User: What surface does this minibinder cover on its target, a DUF1415 domain-containing protein from Larsenimonas?

Target: MALVIDHPAQDAVSRWVEDAVIGENLCPFAQREWLAHRVRLCVSDAGDLDTVLSDLMDELNRIDQSDTLETTLVILGEGGGDFDEYLDWLEASNLLVFKMGLEGKFQLASFHPEYQFEGEAFEDASNFTNRAPWPVLHILREESVEAALASVDDPDAIFERNQAHARALGTAYWQSLLARSHGTS

Starting binder: MRDYKYLIYDARTDEFYIFNDLDEAERKIDELRRRGSYIFYGAIRRGGASDADLLKWFRFRVRFRGIPKKRVERVPRRTGYREFAEEVEELLER

Computed backbone of the complex, before any changes:
């Protein structure tokens, strides 16, 4: 177990959620849950996959048994710094959800400081929609995603808007935002 | 896993697969991983929805999550899907 308290990543990711996810409306449903204190942030400070998966299993069980948590951001405080390594860990994490019998109840969204979308140049500002200041495994309730989709006529429009918006703000904007999330400016 | 469909997206070829049977789905995942594909997969409760509706939902899930760029070939570094799944199952038994 490597879940820790008072890790600097927790504050950085919290600021990023407020300033980027909510502040630039990347997820139009995030503010309500954030203000209602139904979003849990926790840090797994492990350098190895087995320990991270054990922490993730604990967090999946926690949210599955909770009637107050809507979503959980599991922040990788030590491991997963290399994006390809993170993607390996993400694959293992998705398999864990499946083997726990939780497929169809939860899904994982991915965020990483070096996130790059397939088909995009690394420098493209659209990548910043998924560039959190630390690697994150984001536990989402499938029920909540389905409810959000029911309110949207064209789900592709959300992603197209986010890409266009991120590009319009430009790389310098996003870099400054991320610097502030770490407590620098 | 009663009443589930198993959906797979191969980001390398932009192809979707649907199976009623978990073992068939896992064999396809293993095949695609050995080819070096980045794969999205999941189980969706059927609940009377058509295959077209399930694919629409799954396509959104893929788009919502985004498709990350795979920069390093992983197939030579990794065992097959089934061997990887056995490692994860061992963790669950602890």
């Amino acid at each position: 177990m490597a879940l820790v308290i008072d890790h600097p990543a927790q504050d950085a990711v919290s600021r990023w959620v407020e300033d980027a996810v909510i502040g630039e409306n990347l997820c139009p449903f995030a503010q309500r849950e954030w203000l209602a204190h139904r979003v849990r942030l926790c840090v797994s400070d492990a350098g190895d996959l087995d320990t991270v998966l054990s922490d993730l299993m604990d967090e999946l069980n926690r949210i599955d048994q909770s009637d107050t948590l809507e979503t959980t951001l599991v922040i990788l405080g030590e491991g997963g710094g290399d994006f390809d390594e993170y993607l390996d860990w993400l694959e293992a994490s998705n398999l864990l959800v499946f083997k726990m019998g939780l497929e169809g109840k939860f899904q994982l969204a991915s965020f990483h400081p070096e996130y790059q979308f397939e088909g995009e140049a690394f420098e493209d500002a659209s990548n910043f929609t998924n560039r959190a200041p630390w690697p994150v495994l984001h536990i989402l309730r499938e029920e909540s995603v389905e409810a959000a989709l029911a309110s949207v006529d064209d789900p592709d429009a959300i992603f197209e808007r986010n890409q266009a918006h991120a590009r319009a703000l430009g790389t310098a904007y996003w870099q400054s935002l991320l610097a502030r999330s770490h407590g620098t400016s | 896993m009663r009443d589930y469909k198993y959906l797979i997206y191969d980001a390398r070829t932009d192809e979707f697969y649907i199976f009623n049977d978990l073992d068939e789905a896992e064999r396809k995942i293993d095949e695609l991983r050995r080819r070096g594909s980045y794969i999205f997969y999941g189980a969706i409760r059927r609940g009377g929805a058509s295959d077209a509706d399930l694919l629409k939902w799954f396509r959104f899930r893929v788009r919502f999550r985004g498709i990350p760029k795979k920069r390093v070939e992983r197939v030579p570094r990794r065992t097959g899907y089934r061997e990887f799944a056995e490692e994860v199952e061992e963790l669950l038994e602890r």

Reply: The binder's third helix lies along a hydrophobic patch around target Leu95 and Leu96, and its second helix reaches target Glu142 and Phe159. The loop between them follows the target backbone at Gln116 and Glu118 and passes the acidic Asp84. All structures and binding outcomes here are computed predictions, not measurements.

User: The first trial is Leu92Phe, where the binder's leucine touches target Met57, Leu96, Lys99 and Met100. How does it affect the bound state?

Reply: The predicted bound state is about as stable as before, so the starting design stays. Phenylalanine meets the same residues, suggesting that extra bulk fits but adds little.

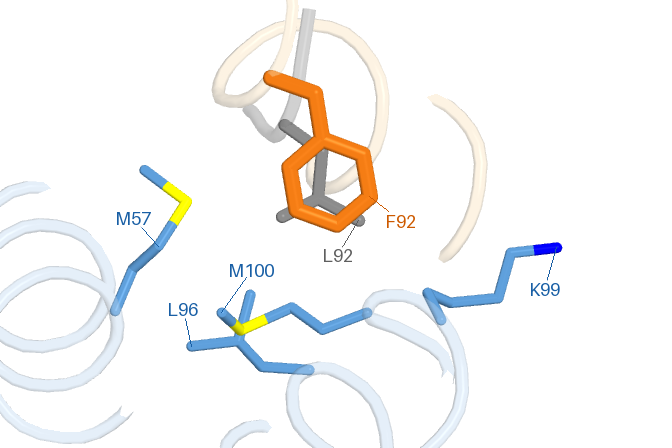
Leu92Phe, with the old side chain gray, the new one orange, and target Met57, Leu96, Lys99 and Met100 blue. Only one of the repeated predictions is pictured each time, with dashes for its possible hydrogen bonds; the text counts only contacts that most of the models share.

User: Binder Pro68 sits in the loop against target Phe83, Leu87 and Tyr115. Does Pro68Asp/Leu92Val, which also changes that same leucine, strengthen binding?

Reply: No, predicted binding weakens greatly, and the binder has no reliable placement. A charge in the proline's hydrophobic niche may be costly, though the shorter valine could contribute.

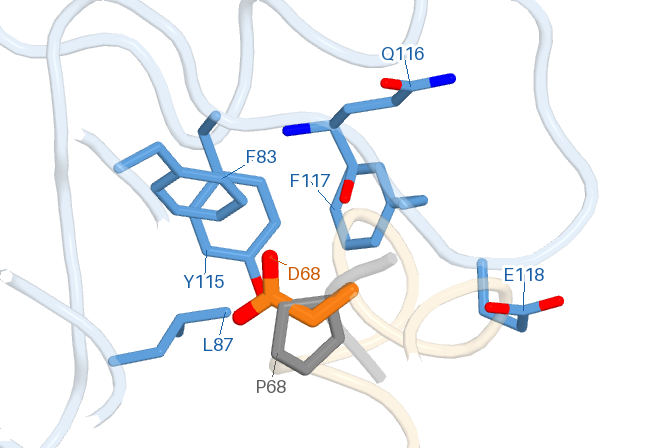
Pro68Asp, overlaid on the earlier pose, near target Phe83, Leu87 and Tyr115.

User: I'm considering Tyr41Phe/Arg78Trp. Binder Tyr41, on the third strand, grazes target Glu91, Asn94, Leu95 and Glu103, while Arg78 in the binder's loop has no steady contact. Does this variant bind better or worse?

Reply: Better; predicted binding improves, making this the best design so far. Phe41 rests against target Phe98, Trp78 finds no steady partner, and binder Val88 gains target Lys99. Losing the hydroxyl may suit the aromatic neighbour, but neither substitution is tested alone.

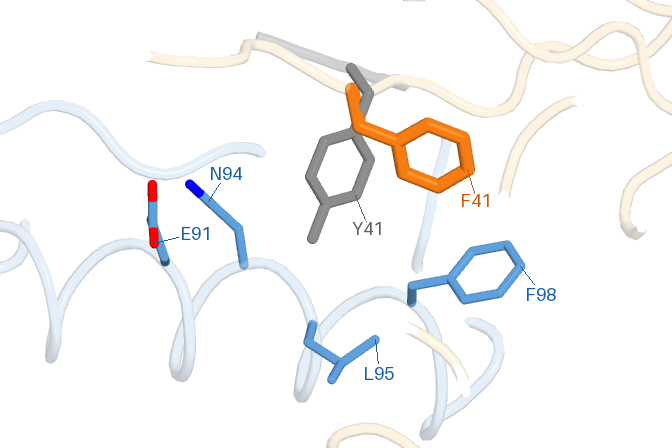
Tyr41Phe with target Glu91, Asn94, Leu95 and Phe98.

User: With Pro68Met, replacing the proline beside target Phe83, Leu87 and Tyr115, does the binder hold on as well?

Reply: No, it is predicted to hold on far less well, with no dependable pose. Methionine is hydrophobic too, so the proline's compact ring and backbone restraint probably matter.

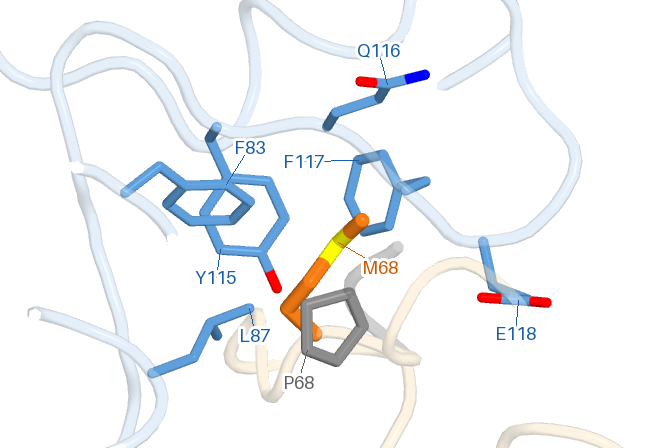
Pro68Met with target Phe83, Leu87 and Tyr115.

User: Binder Arg77, in the loop, brushes target Leu49, and binder Ala85, in the third helix, brushes target Leu95 and Lys99. Is binding impaired by Arg77Glu/Ala85Leu?

Reply: Yes, severely, in the prediction. Leu85 reaches target Lys99, Glu77 has no lasting contact, and binder Phe60, Arg63 and Phe64 all lose target Phe159. Repulsion from the acidic target or crowding by leucine might shift the binder.

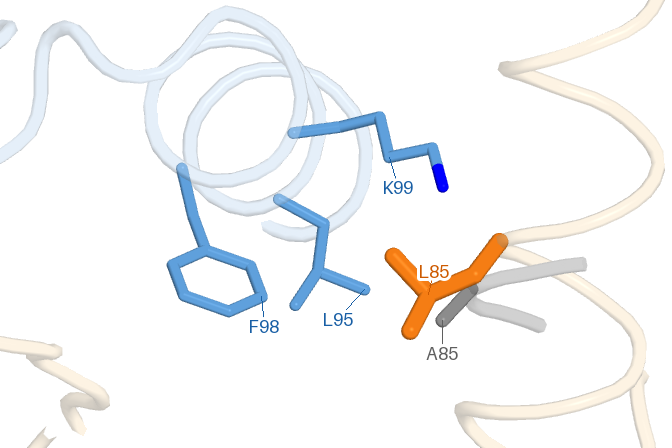
Ala85Leu with target Leu95, Phe98 and Lys99.

User: Binder Phe60, in the second helix, touches target Leu149, Pro155 and Phe159, while binder Val72, in the loop, has no regular partner. Which way, if any, does Phe60Arg/Val72Ile move binding?

Reply: Predicted binding stays about level, so the pair is not kept. Arg60 makes no steady contact, Ile72 meets target Asp84, and binder Phe64 trades target Phe159 for Leu149. Either the ring at position 60 is dispensable or the new contacts compensate.

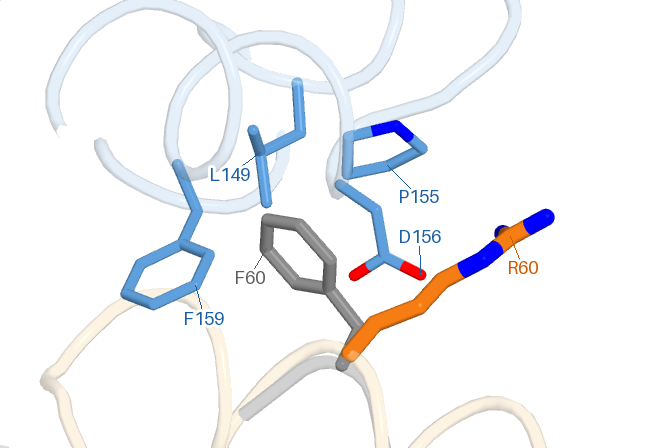
Phe60Arg with target Leu149, Pro155, Asp156 and Phe159.

User: Binder Arg61, in the second helix, forms salt bridges with target Glu103 and Glu142, and binder Ile67 pairs its backbone with target Glu118. What does Arg61Tyr/Ile67Leu do to the bound state?

Reply: The modelled bound state is strongly destabilised, and its geometry is uncertain. Lost charge pairing is a plausible cause, although leucine could also disturb the loop.

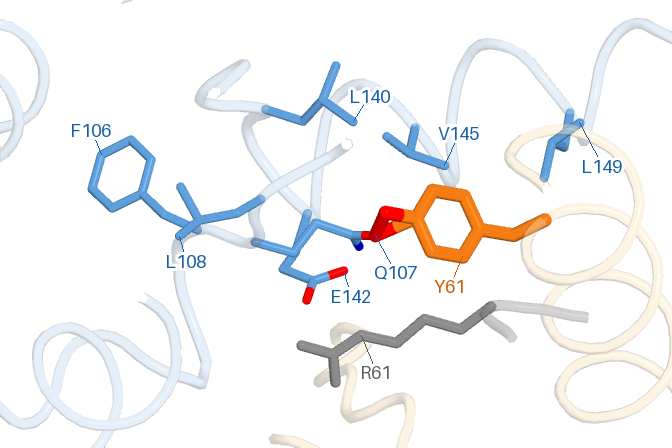
Arg61Tyr with target Gln107, Leu140, Glu142 and Val145.

User: Binder Lys69, in the loop, lies against target Gln116, their backbones hydrogen-bonded. Does Lys69Arg give stronger binding than the best design so far?

Reply: No, predicted binding weakens. Arginine keeps the backbone bond and adds contacts, including a salt bridge to target Asp84. However, binder Pro68 loses target Phe83, and binder Phe60 loses target Pro155 and Phe159, so the local gains may cost packing elsewhere.

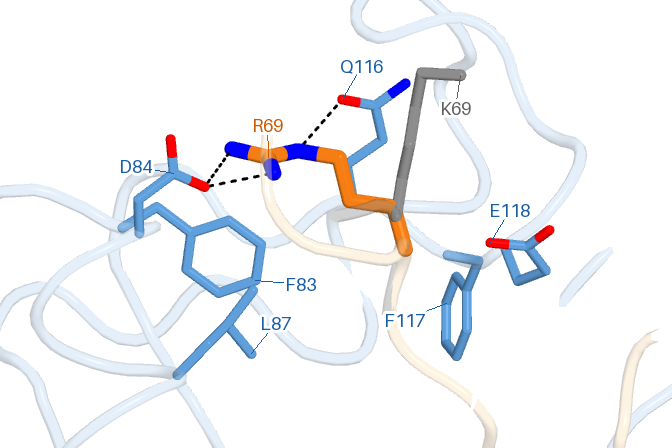
Lys69Arg with target Phe83, Asp84 and Gln116.

User: Binder Phe41 touches target Phe98, and binder Arg71, in the loop, makes a backbone hydrogen bond to target Asp84. If I order Phe41His/Arg71Gly, should I expect better or worse binding?

Reply: Much worse; predicted binding drops, and no clear pose emerges. The more polar histidine may suit target Phe98 poorly, and glycine may loosen the loop, but their effects cannot be separated.

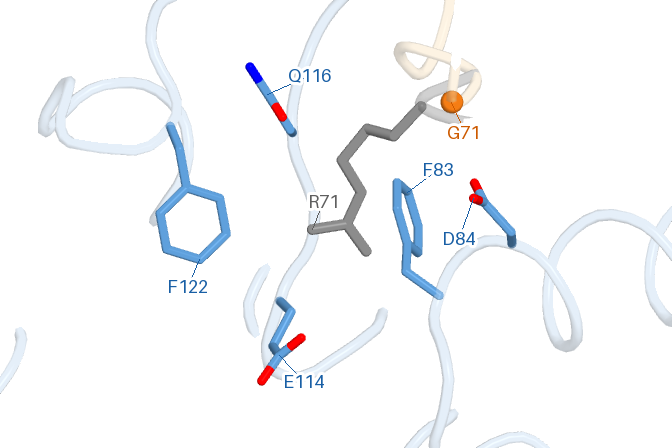
Arg71Gly with target Phe83, Asp84 and Gln116.

User: Binder Met1 has no steady contact, and binder Ala43, on the third strand, only skims target Phe98, Glu103 and Gly104. Does Met1Gln/Ala43Asp hold on as well?

Reply: Yes, and it is predicted to hold on better, so both substitutions carry forward. Gln1 remains unengaged, while Asp43 settles against target Phe98. Binder Arg65 gains backbone hydrogen bonding with target Ser110, and binder Tyr38 meets target Leu87, suggesting a subtle reseating.

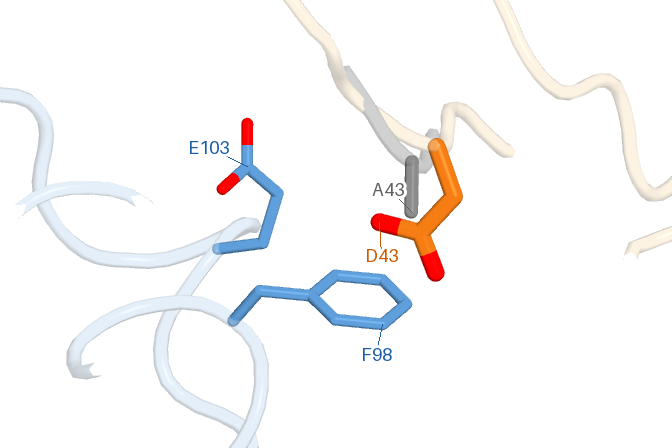
Ala43Asp with target Phe98 and Glu103.

User: In the binder's loop, Lys70 lightly touches target Asp84, Leu87 and Glu118, next to Arg71 with its backbone bond to target Asp84. Does Lys70Tyr/Arg71Leu impair binding?

Reply: Yes, predicted binding is badly impaired, leaving no trustworthy pose. Removing positive charges beside an acidic surface is a likely reason, though either substitution could dominate.

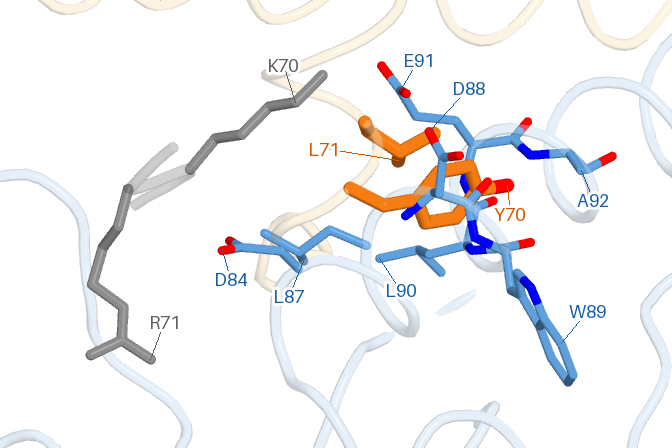
Lys70Tyr/Arg71Leu, overlaid on the earlier pose, near target Asp84, Leu87, Asp88 and Glu91.

User: Asp43Ala restores the binder's alanine where aspartate touches target Phe98. In what direction, if any, does binding move?

Reply: Downward, by prediction, so Asp43 stays. Alanine still touches target Phe98, but hydrogen bonds from binder Arg65 to target Ser110 and binder Ile67 to target Tyr115 disappear. Because Gln1 remains, this trial isolates a benefit from aspartate, probably an indirect one.

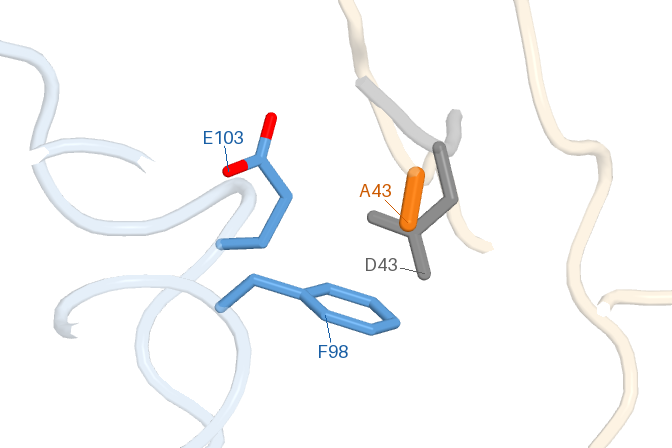
Asp43Ala with target Phe98 and Glu103.

User: Binder Phe60 now contacts target Leu149 and Pro155. How would you characterise the impact of Phe60Leu?

Reply: The computed stability of the complex is essentially unaltered, and Phe60 is retained. Leucine keeps only target Pro155, which suggests the ring contributes little here.

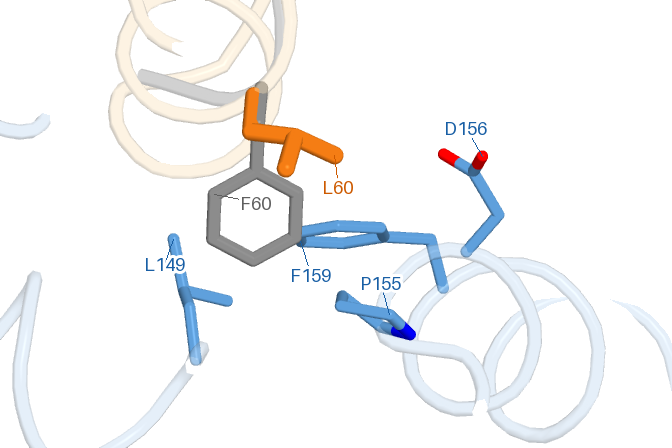
Phe60Leu with target Leu149, Pro155, Asp156 and Phe159.

User: Binder Phe84, in the third helix, rests on target Ala92 and Leu95. Does Phe84Leu bring stronger binding?

Reply: Yes, much stronger binding is predicted, and this becomes the best design so far. Leucine keeps both partners and adds target Glu91, while binder Trp78 now reaches target Leu49 and Ala92. Although some contacts elsewhere are lost, the smaller side chain may let the tryptophan settle onto the target.

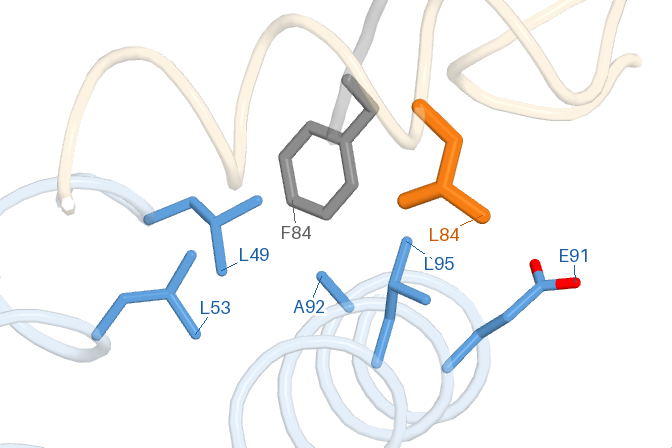
Phe84Leu with target Leu49, Glu91, Ala92 and Leu95.

User: Binder Phe60 now touches target Leu149, Pro155 and Phe159, and binder Arg77 lies against target Leu49 and Asp88, its backbone bonded to the latter. Would Phe60Leu/Arg77Glu bind better or worse?

Reply: Far worse; predicted binding falls. Leu60 keeps only target Pro155, Glu77 disengages, and binder Trp78 loses target Asp88 and Ala92. Since Phe60Leu is tolerated in the earlier design, repulsion between Glu77 and target Asp88 is the likelier cause.

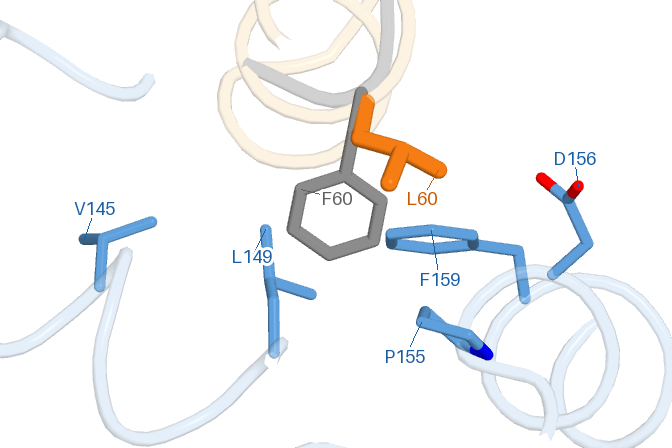
Phe60Leu with target Val145, Leu149, Pro155 and Phe159.

User: Which design is best overall?

Reply: The one carrying Met1Gln/Tyr41Phe/Ala43Asp/Arg78Trp/Phe84Leu. It is predicted to bind far better than the start, with a confidently modelled interface.

Final binder: QRDYKYLIYDARTDEFYIFNDLDEAERKIDELRRRGSYIFFGDIRRGGASDADLLKWFRFRVRFRGIPKKRVERVPRWTGYRELAEEVEELLER

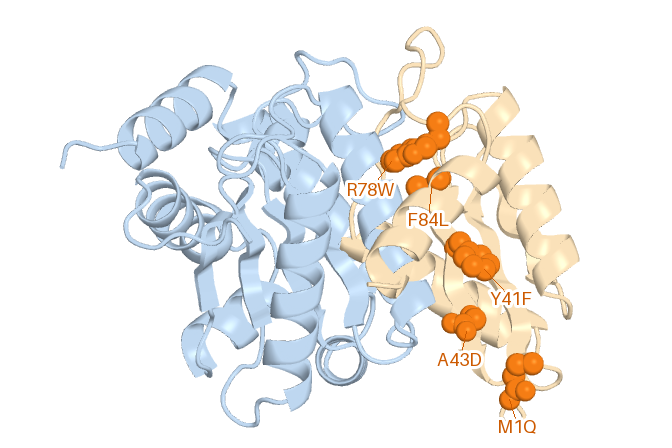
The final complex, with the target pale blue, the binder pale orange and the substituted side chains as orange spheres.

User: What does this target want from a binder?

Reply: The predictions favor hydrophobic side chains at binder positions 84, 88 and 92, along the target helix bearing Ala92, Leu95 and Leu96. Leucine beats phenylalanine at 84 and matches it at 92. Binder Trp78 and Phe41 extend the packing, though their separate worth is unknown. Aspartate is favored over alanine at binder position 43, despite the nearby negative charge of target Glu103.

They also favor preserving the binder's loop, with Pro68 in its hydrophobic niche and the backbones of Ile67 and Lys69 paired to target Glu118 and Gln116. Arginines at binder positions 61, 71 and 77 appear to suit the acidic surface, although that evidence comes from paired substitutions. Binder position 60 seems more forgiving.

The predictions argue against replacing binder Pro68, stripping positive charge from the loop, putting glutamate at 77, or swapping Lys69 for arginine, whose extra salt bridge comes with weaker modelled binding.